Designing a minibinder against a Selenomonas cystatin domain

This site, on a cystatin domain-containing protein from Selenomonas, poses a problem of mixed chemistry. An extended stretch of chain offers backbone amides and carbonyls, while the neighbouring sheet presents aliphatic and aromatic side chains bordered by charges. A binder has to cover the greasy surface while compensating the polar groups it takes out of water.

Target sequence: MQVSAAEAVTQAQPVRVQAAVEHVDGGWAVQQGRTALNRHVKQVFNKALDGLVGADYEPVALLGTQVVAGKNYAILCRITPTVLHPVTHWGVAYVYEDLQGNAKLLEVKDLELGY

Starting binder, 66 residues: QSADFYIRIKFEDGEITLYLYIPSNFSLSEDDVAKFIQQVLEFLMENGASPEQIEKILKKFLKALQ

This is the structural model for those sequences.
């Protein structure tokens, strides 16, 4: 036991994250957990990331969709870089599906690393 | 070690506060983090959080675990 009771309490203090949930940003539709990660969403994800190298991307949950001329998807995923000692981490892939069903990766926002 | 850890979510005045209680001598596994993320996601989605709000909250949550 190298940590004092005061330090243990400080290290155990709650993580406070503040967010307003009543505001719907950019017209995103709310999704129900990972059960919304159906076959179609997985196919869109796979098409959008086809040919991407450097990491394995495992889709975990659909965070929402946004109606545009087509559809935007926000997909929580686990990212495992293809390196000697990989560290799997969390990210959000933003994917666009056009009206013809073509899919394009818009960006990946890293939640833990500096990407 | 006999350590308890848990998450508590408080919704107050249109704001969400996440309380994560981890004893200082306890290490979270990847499975533990995934469980916490699932709990946070279920709450946020049930309460209408946008993907951008979820991203910001998860980023802060994960940073606090480091």
């Amino acid at each position: 036991m190298q940590v004092s009771a005061a330090e243990a309490v400080t290290q155990a203090q709650p993580v406070r994250v503040q967010a307003a949930v009543e505001h719907v940003d950019g017209g995103w539709a709310v999704q129900q957990g990972r059960t919304a990660l159906n076959r179609h969403v997985k196919q869109v994800f796979n098409k959008a990331l086809d040919g991407l190298v450097g990491a394995d991307y495992e889709p975990v949950a659909l965070l929402g969709t946004q109606v545009v001329a087509g559809k935007n998807y926000a997909i929580l995923c686990r990212i495992t870089p293809t390196v000697l000692h990989p560290v799997t981490h969390w990210g959000v892939a933003y994917v666009y599906e056009d009206l013809q069903g073509n899919a394009k990766l818009l960006e990946v926002k890293d939640l833990e690393l500096g990407y | 070690q006999s350590a308890d850890f848990y998450i508590r979510i408080k919704f107050e005045d249109g704001e969400i506060t996440l309380y994560l209680y981890i004893p200082s001598n306890f290490s979270l596994s990847e499975d533990d983090v995934a469980k916490f993320i699932q709990q946070v996601l279920e709450f946020l989605m049930e309460n209408g959080a946008s993907p951008e709000q979820i991203e910001k909250i998860l980023k802060k949550f994960l940073k606090a675990l480091q």

Every structure and binding outcome here is a prediction, with no measured affinity behind it.

Initially, the binder's second strand lies along target P14 to V21, and its two helices cover target L63, W90 and L111. Target residues are always labelled as such; all others are the binder's. Each variant is made from the baseline, meaning the best design so far, and compared with it.

1. The A3P variant is predicted to associate about as readily as the baseline. The binder settles into a different position, but neither alanine nor proline in this loop keeps any lasting contact with the target. The starting design remains the baseline.

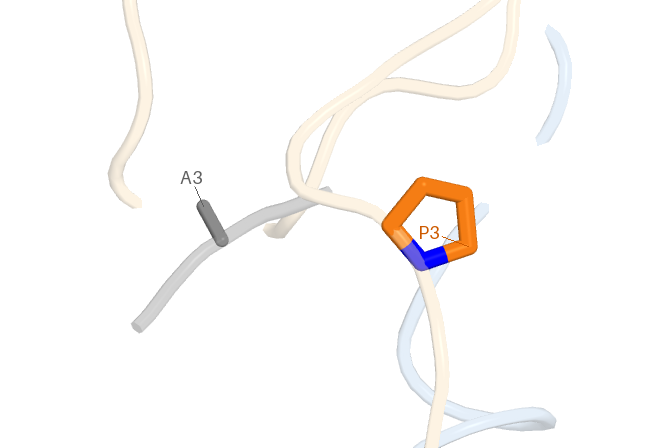
A3P, with the old binder overlaid on the new pose, the old side chain gray and the new orange; target residues, blue in close-ups, are too distant to appear. Here and below, any dashes link polar atoms that lie close in one sampled model; the text goes by what most predictions agree on, which may be fewer bonds.

2. The thing to know about A3P, L18I and Y19D together is that they strengthen the predicted interaction. In the second strand, I18 keeps leucine's contact with target V17 and adds a backbone hydrogen bond to it. D19 still rests against target P14, and its carboxylate forms a salt bridge with target R16, which tyrosine could not. The binder also shifts, and Q53 reaches target E22. Since A3P alone was neutral, the strand edits are the likelier cause, though neither is isolated. All three carry forward.

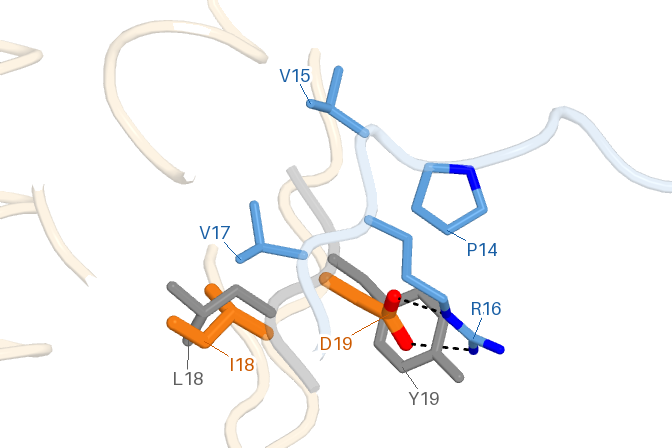
Y19D and L18I beside target P14, V15, R16 and V17.

3. For D19E, L44Q and L58F, the computed verdict is strongly detrimental. In the baseline, D19 pairs with target R16, L44 grazes target V21 and L58 sits against target L111. The variant yields no reliable complex, so the contacts cannot say which edit does the damage.

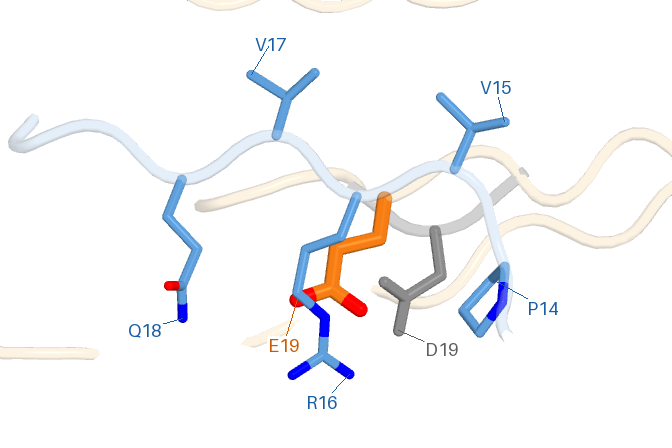
D19E overlaid on the earlier pose, near target P14, R16 and Q18.

4. Predicted affinity with A34L, G48L and L62H declines steeply from the baseline. A34 and L62, on different helices, both meet target W90, while loop residue G48 skims target V30. Added bulk and a more polar residue at 62 might spoil this fit, but the variant cannot be placed with confidence.

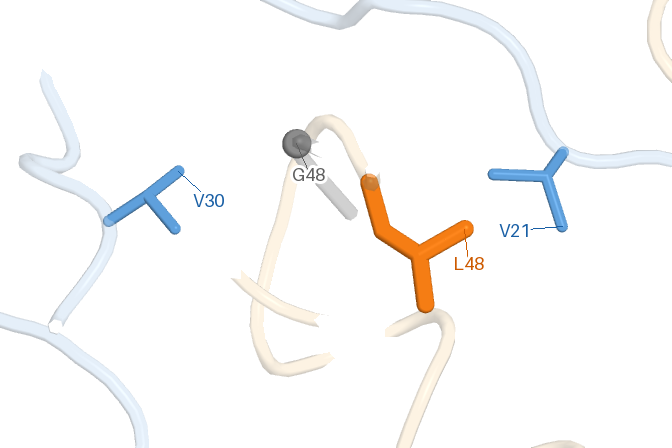
G48L overlaid on the earlier pose, near target V21 and V30.

5. Introduce G14M, I18K and Q53W and what you get is a large decline in modelled binding. All three original residues hydrogen-bond to backbone: G14 to target V21, I18 to target V17 and Q53 to target E22. Disrupting that row is a plausible explanation, although there is no dependable structure to check.

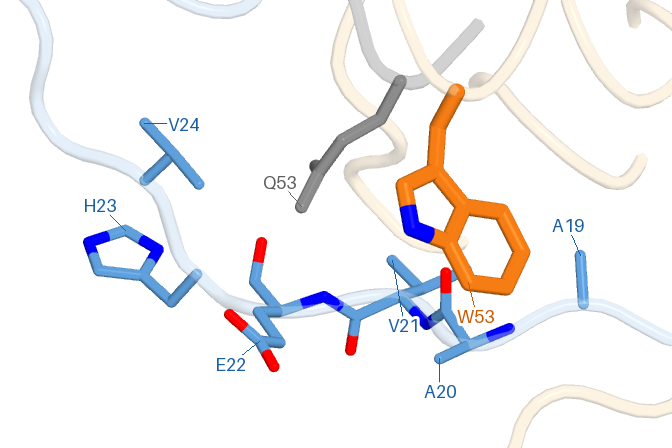
Q53W overlaid on the earlier pose, along target A19 to V24.

6. The short version for I37L: binding is expected to be worse. Both isomers touch target W90 from the first helix, while elsewhere E55 loses its salt bridge to target K109. Different branching may alter how the helices sit, but the local contacts do not explain the decline.

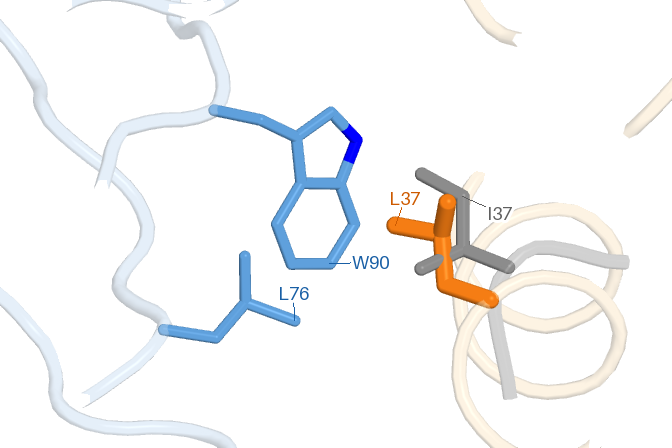
I37L beside target L76 and W90.

7. The K35E, Q39E and M45Q variant is predicted to associate more readily than the baseline. All three lie in the first helix. K35 had no regular partner, whereas E35 forms a salt bridge with target R34; position 39 stays uninvolved. Q45 keeps methionine's contacts with target V30 and Q31, and trades packing against target L63 for hydrogen bonds to the backbone of target Q31 and L62. Either the charge reversal or the new amide could account for the gain. This becomes the baseline.

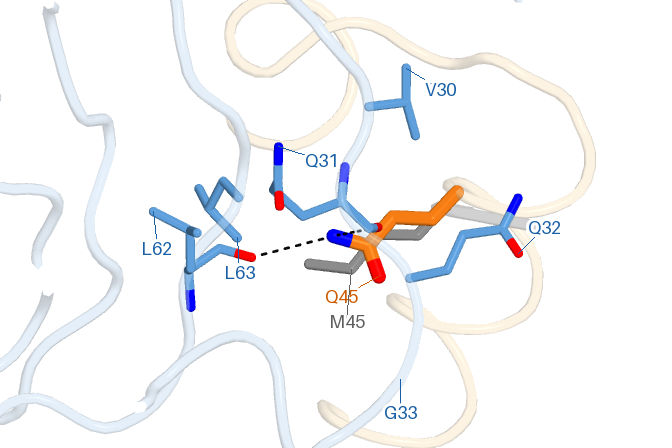
M45Q among target V30, Q31, L62 and L63.

8. The thing to know about A49I with Q53E is that the pair strengthens the modelled interaction. Loop residue A49 only brushed target V30, whereas the larger isoleucine leans on target V21. In the second helix, E53 retains glutamine's contact with target V21, adds target H23, and hydrogen-bonds to the backbone of target E22 and H23. Carboxylates are good acceptors for backbone NH groups, and the combined gains apparently outweigh the nearby like charge of target E22. Both edits are kept.

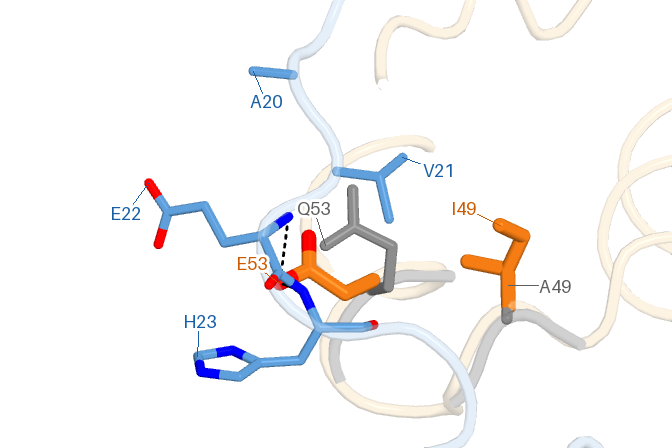
Q53E and A49I beside target A20, V21, E22 and H23.

9. For Q45M, L58Y and A64M, the predicted verdict is severely detrimental. Methionine cannot reproduce the side-chain hydrogen bonds of Q45, tyrosine enlarges the residue facing target L111, and A64 had only marginal contact with target V15 and V17. With no trustworthy arrangement for the variant, blame cannot be assigned.

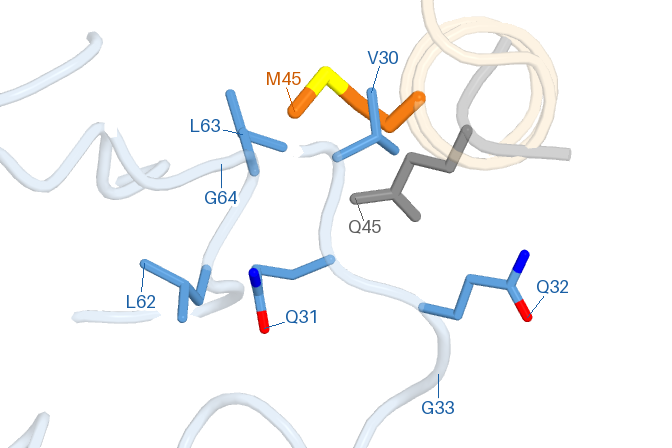
Q45M with target V30, Q31, L62 and L63.

10. Computed affinity with E55D and F61H falls far below the baseline. From the second helix, E55 hydrogen-bonds to target Y94 and pairs with target K109, which a shorter aspartate may not reach. F61 scarcely meets target V17 and might instead support the binder's fold. Both ideas are conjecture, as the variant's placement is uncertain.

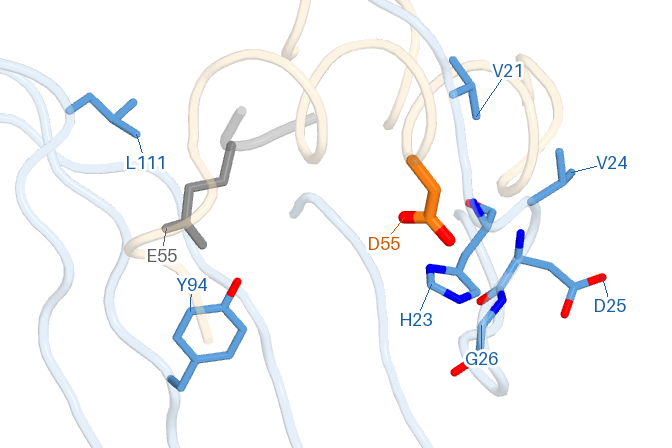
E55D overlaid on the earlier pose, with target residues including Y94 and L111.

11. Introduce L41E and you get a large decline in predicted binding. Glutamate lies against target L63 just as leucine did, so the likely cost is burying a charge against hydrocarbon. E53 also loses its bond to target H23, and contacts gained elsewhere do not compensate. As a lone edit, this points directly at the first helix's L41.

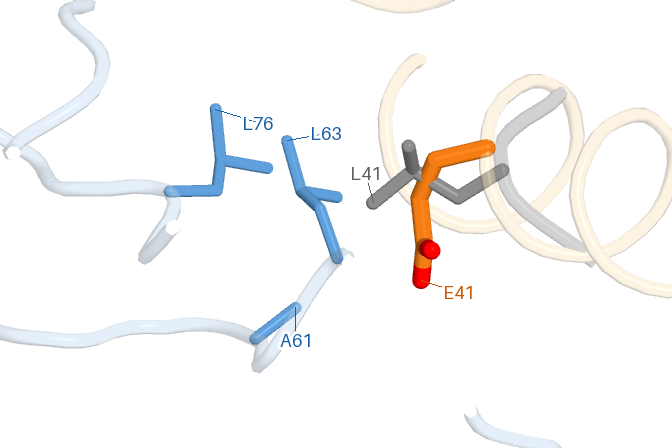
L41E beside target A61, L63 and L76.

12. The short version for G14S with I54R: expect much worse binding. G14 pairs with the backbone of target V21, and I54 sits against target L63. Serine could strain a turn suited to glycine, and arginine would bring charge to a nonpolar patch, but no convincing complex emerges to distinguish these possibilities.

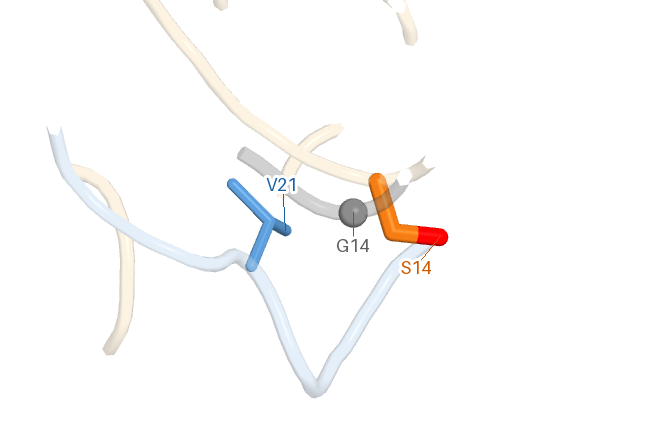
G14S beside target V21.

13. The L41K, I57V and L58I variant is predicted to associate far less readily than the baseline. L41 and L58 cover target L63 and L111 respectively, while I57 lightly touches target A19 and V21. The bound geometry is unresolved. Given L41E, charge at 41 is the natural suspect, though the other edits may contribute.

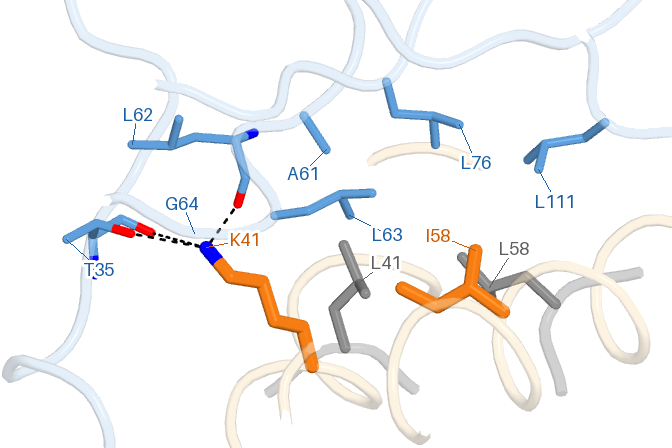
L41K and L58I with target L63, L76 and L111.

14. The thing to know about E42G, Q45L and E53L is that they greatly weaken the predicted interaction. G42 loses glutamate's salt bridge to target R34, and the one from E35 goes too. L45 and L53 touch target L63 and V21 respectively, but the hydrogen bonds to target backbone are gone. Greasy contact seems a poor substitute for this set of polar interactions.

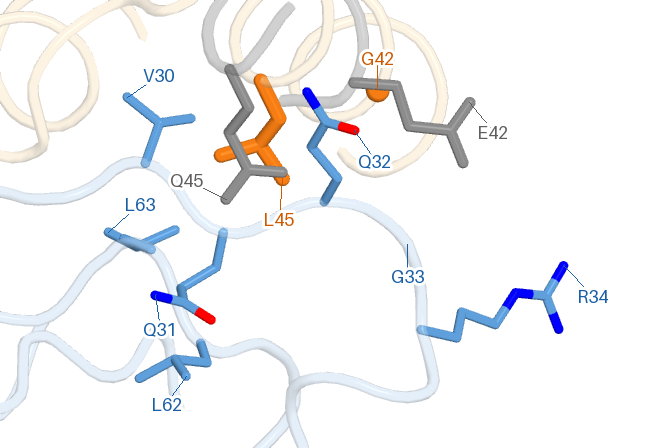
Q45L and E42G near target Q31, R34, L62 and L63.

15. For E15A with Q45Y, the modelled verdict is heavily detrimental. In the second strand, A15 gives up glutamate's contact with target Q18. Y45 moves onto target Q32 and T35, keeping a hydrogen bond to the backbone of target L62 but losing those to target Q31 and L63. Links from E35 to target R34 and E53 to target H23 also vanish, suggesting a wider disturbance.

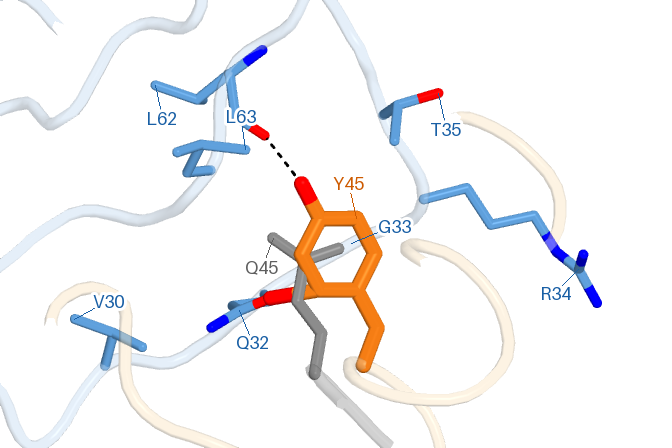
Q45Y among target V30, Q32, T35 and L62.

16. Predicted affinity with E15M shows no real departure from the baseline. Methionine keeps the contact with target Q18 and extends to target A19 and A20, without evident benefit. The charge at 15 therefore looks dispensable here, but the edit is not adopted.

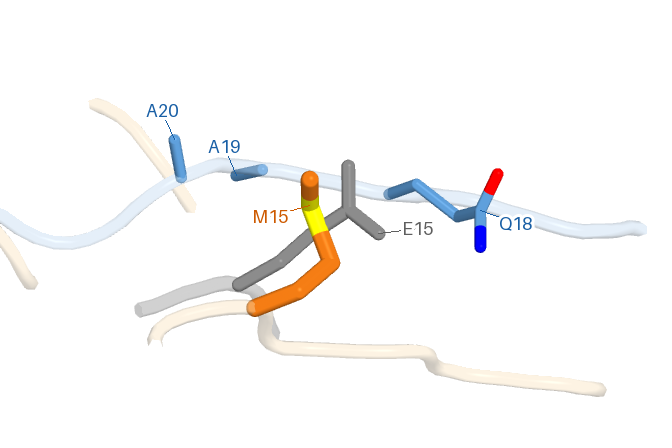
E15M along target Q18, A19 and A20.

17. Introduce A34V and the result is a decline in computed binding. Both residues meet target W90, but D19 loses touch with target P14 and E53 no longer packs against target H23. Valine is bulkier and less comfortable in a helix, so it may nudge the binder out of place.

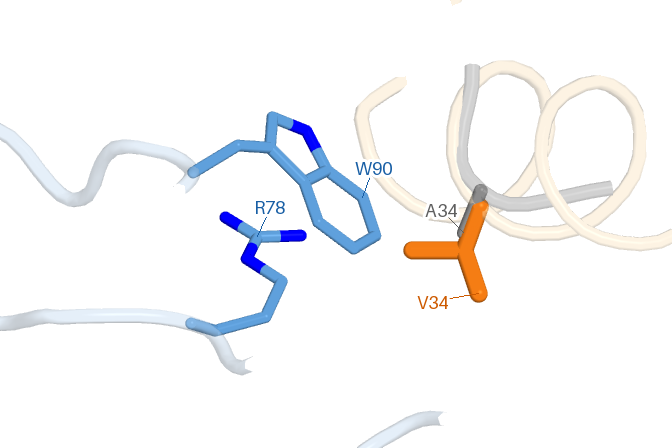
A34V beside target R78 and W90.

18. The short version for S50G: better binding is predicted. In the loop between the helices, serine made only glancing contact with target H23, D25, G26 and W28. Glycine forms a backbone-to-backbone hydrogen bond with target V24, probably because its small size and flexibility let the chains approach. E15 also gains a hydrogen bond to target Q18, while I16 leaves target V21. The edit is kept.

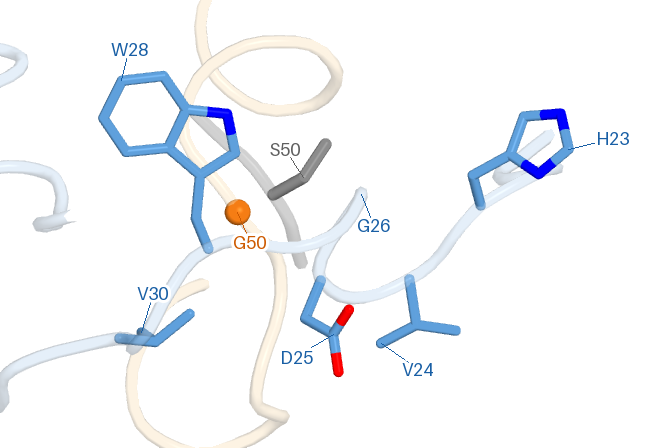
S50G near target H23, V24, D25, G26 and W28.

19. The F11W, L20P and A64L variant is predicted to associate much less readily than the baseline. In the first strand, W11 loses phenylalanine's contact with target V21. P20 loses leucine's backbone bond to target V15, consistent with proline lacking an amide hydrogen and fitting strands poorly. L64 now rests on target V15, but the binder shifts and D19 parts from target R16. No single edit is isolated, and none is retained.

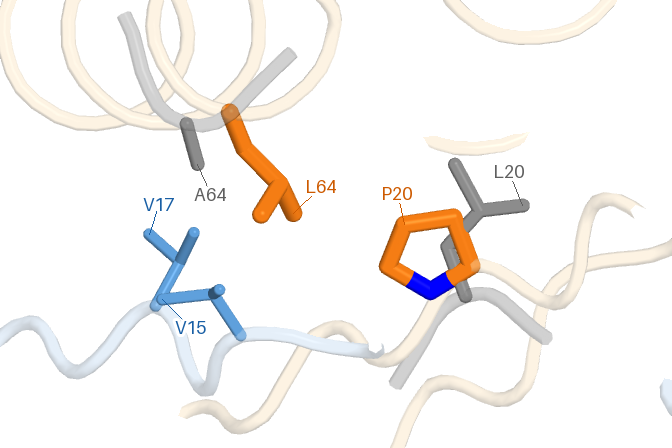
A64L and L20P beside target V15 and V17.

The best design overall is variant 18, predicted to bind far better than the start. It carries A3P, L18I, Y19D, K35E, Q39E, M45Q, A49I, S50G and Q53E.

Final sequence: QSPDFYIRIKFEDGEITIDLYIPSNFSLSEDDVAEFIQEVLEFLQENGIGPEEIEKILKKFLKALQ

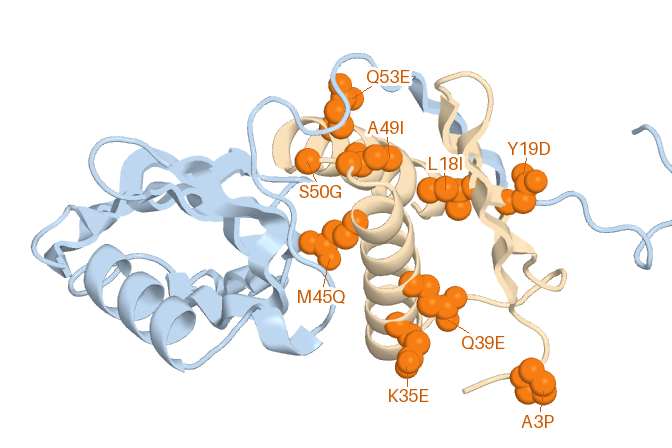
The final complex, with the target pale blue, the binder pale orange and side chains changed from the start as orange spheres.

The predictions favor a binder that satisfies this target's exposed backbone. G14, I16, I18 and L20 pair with target V21, A19, V17 and V15, and glycine at 50 extends the pairing to target V24. Glutamine at 45 and glutamate at 53 reach further backbone groups with their side chains, although each arrived alongside other edits.

They also favor closely fitted nonpolar residues over the sheet: A34, I37 and L62 at target W90; L41, P51 and I54 at target L63; and L58 at target L111. Around these, acidic side chains meet basic ones, with D19 at target R16, E42 at target R34 and E55 at target K109.

The clearest things to avoid, from single edits, are an acid at 41, valine's extra bulk at 34 and altered branching at 37. Combined edits argue more tentatively against proline in the pairing strand, positive charge facing target L63, and replacing the polar side chains at 45 and 53 with greasy or aromatic ones.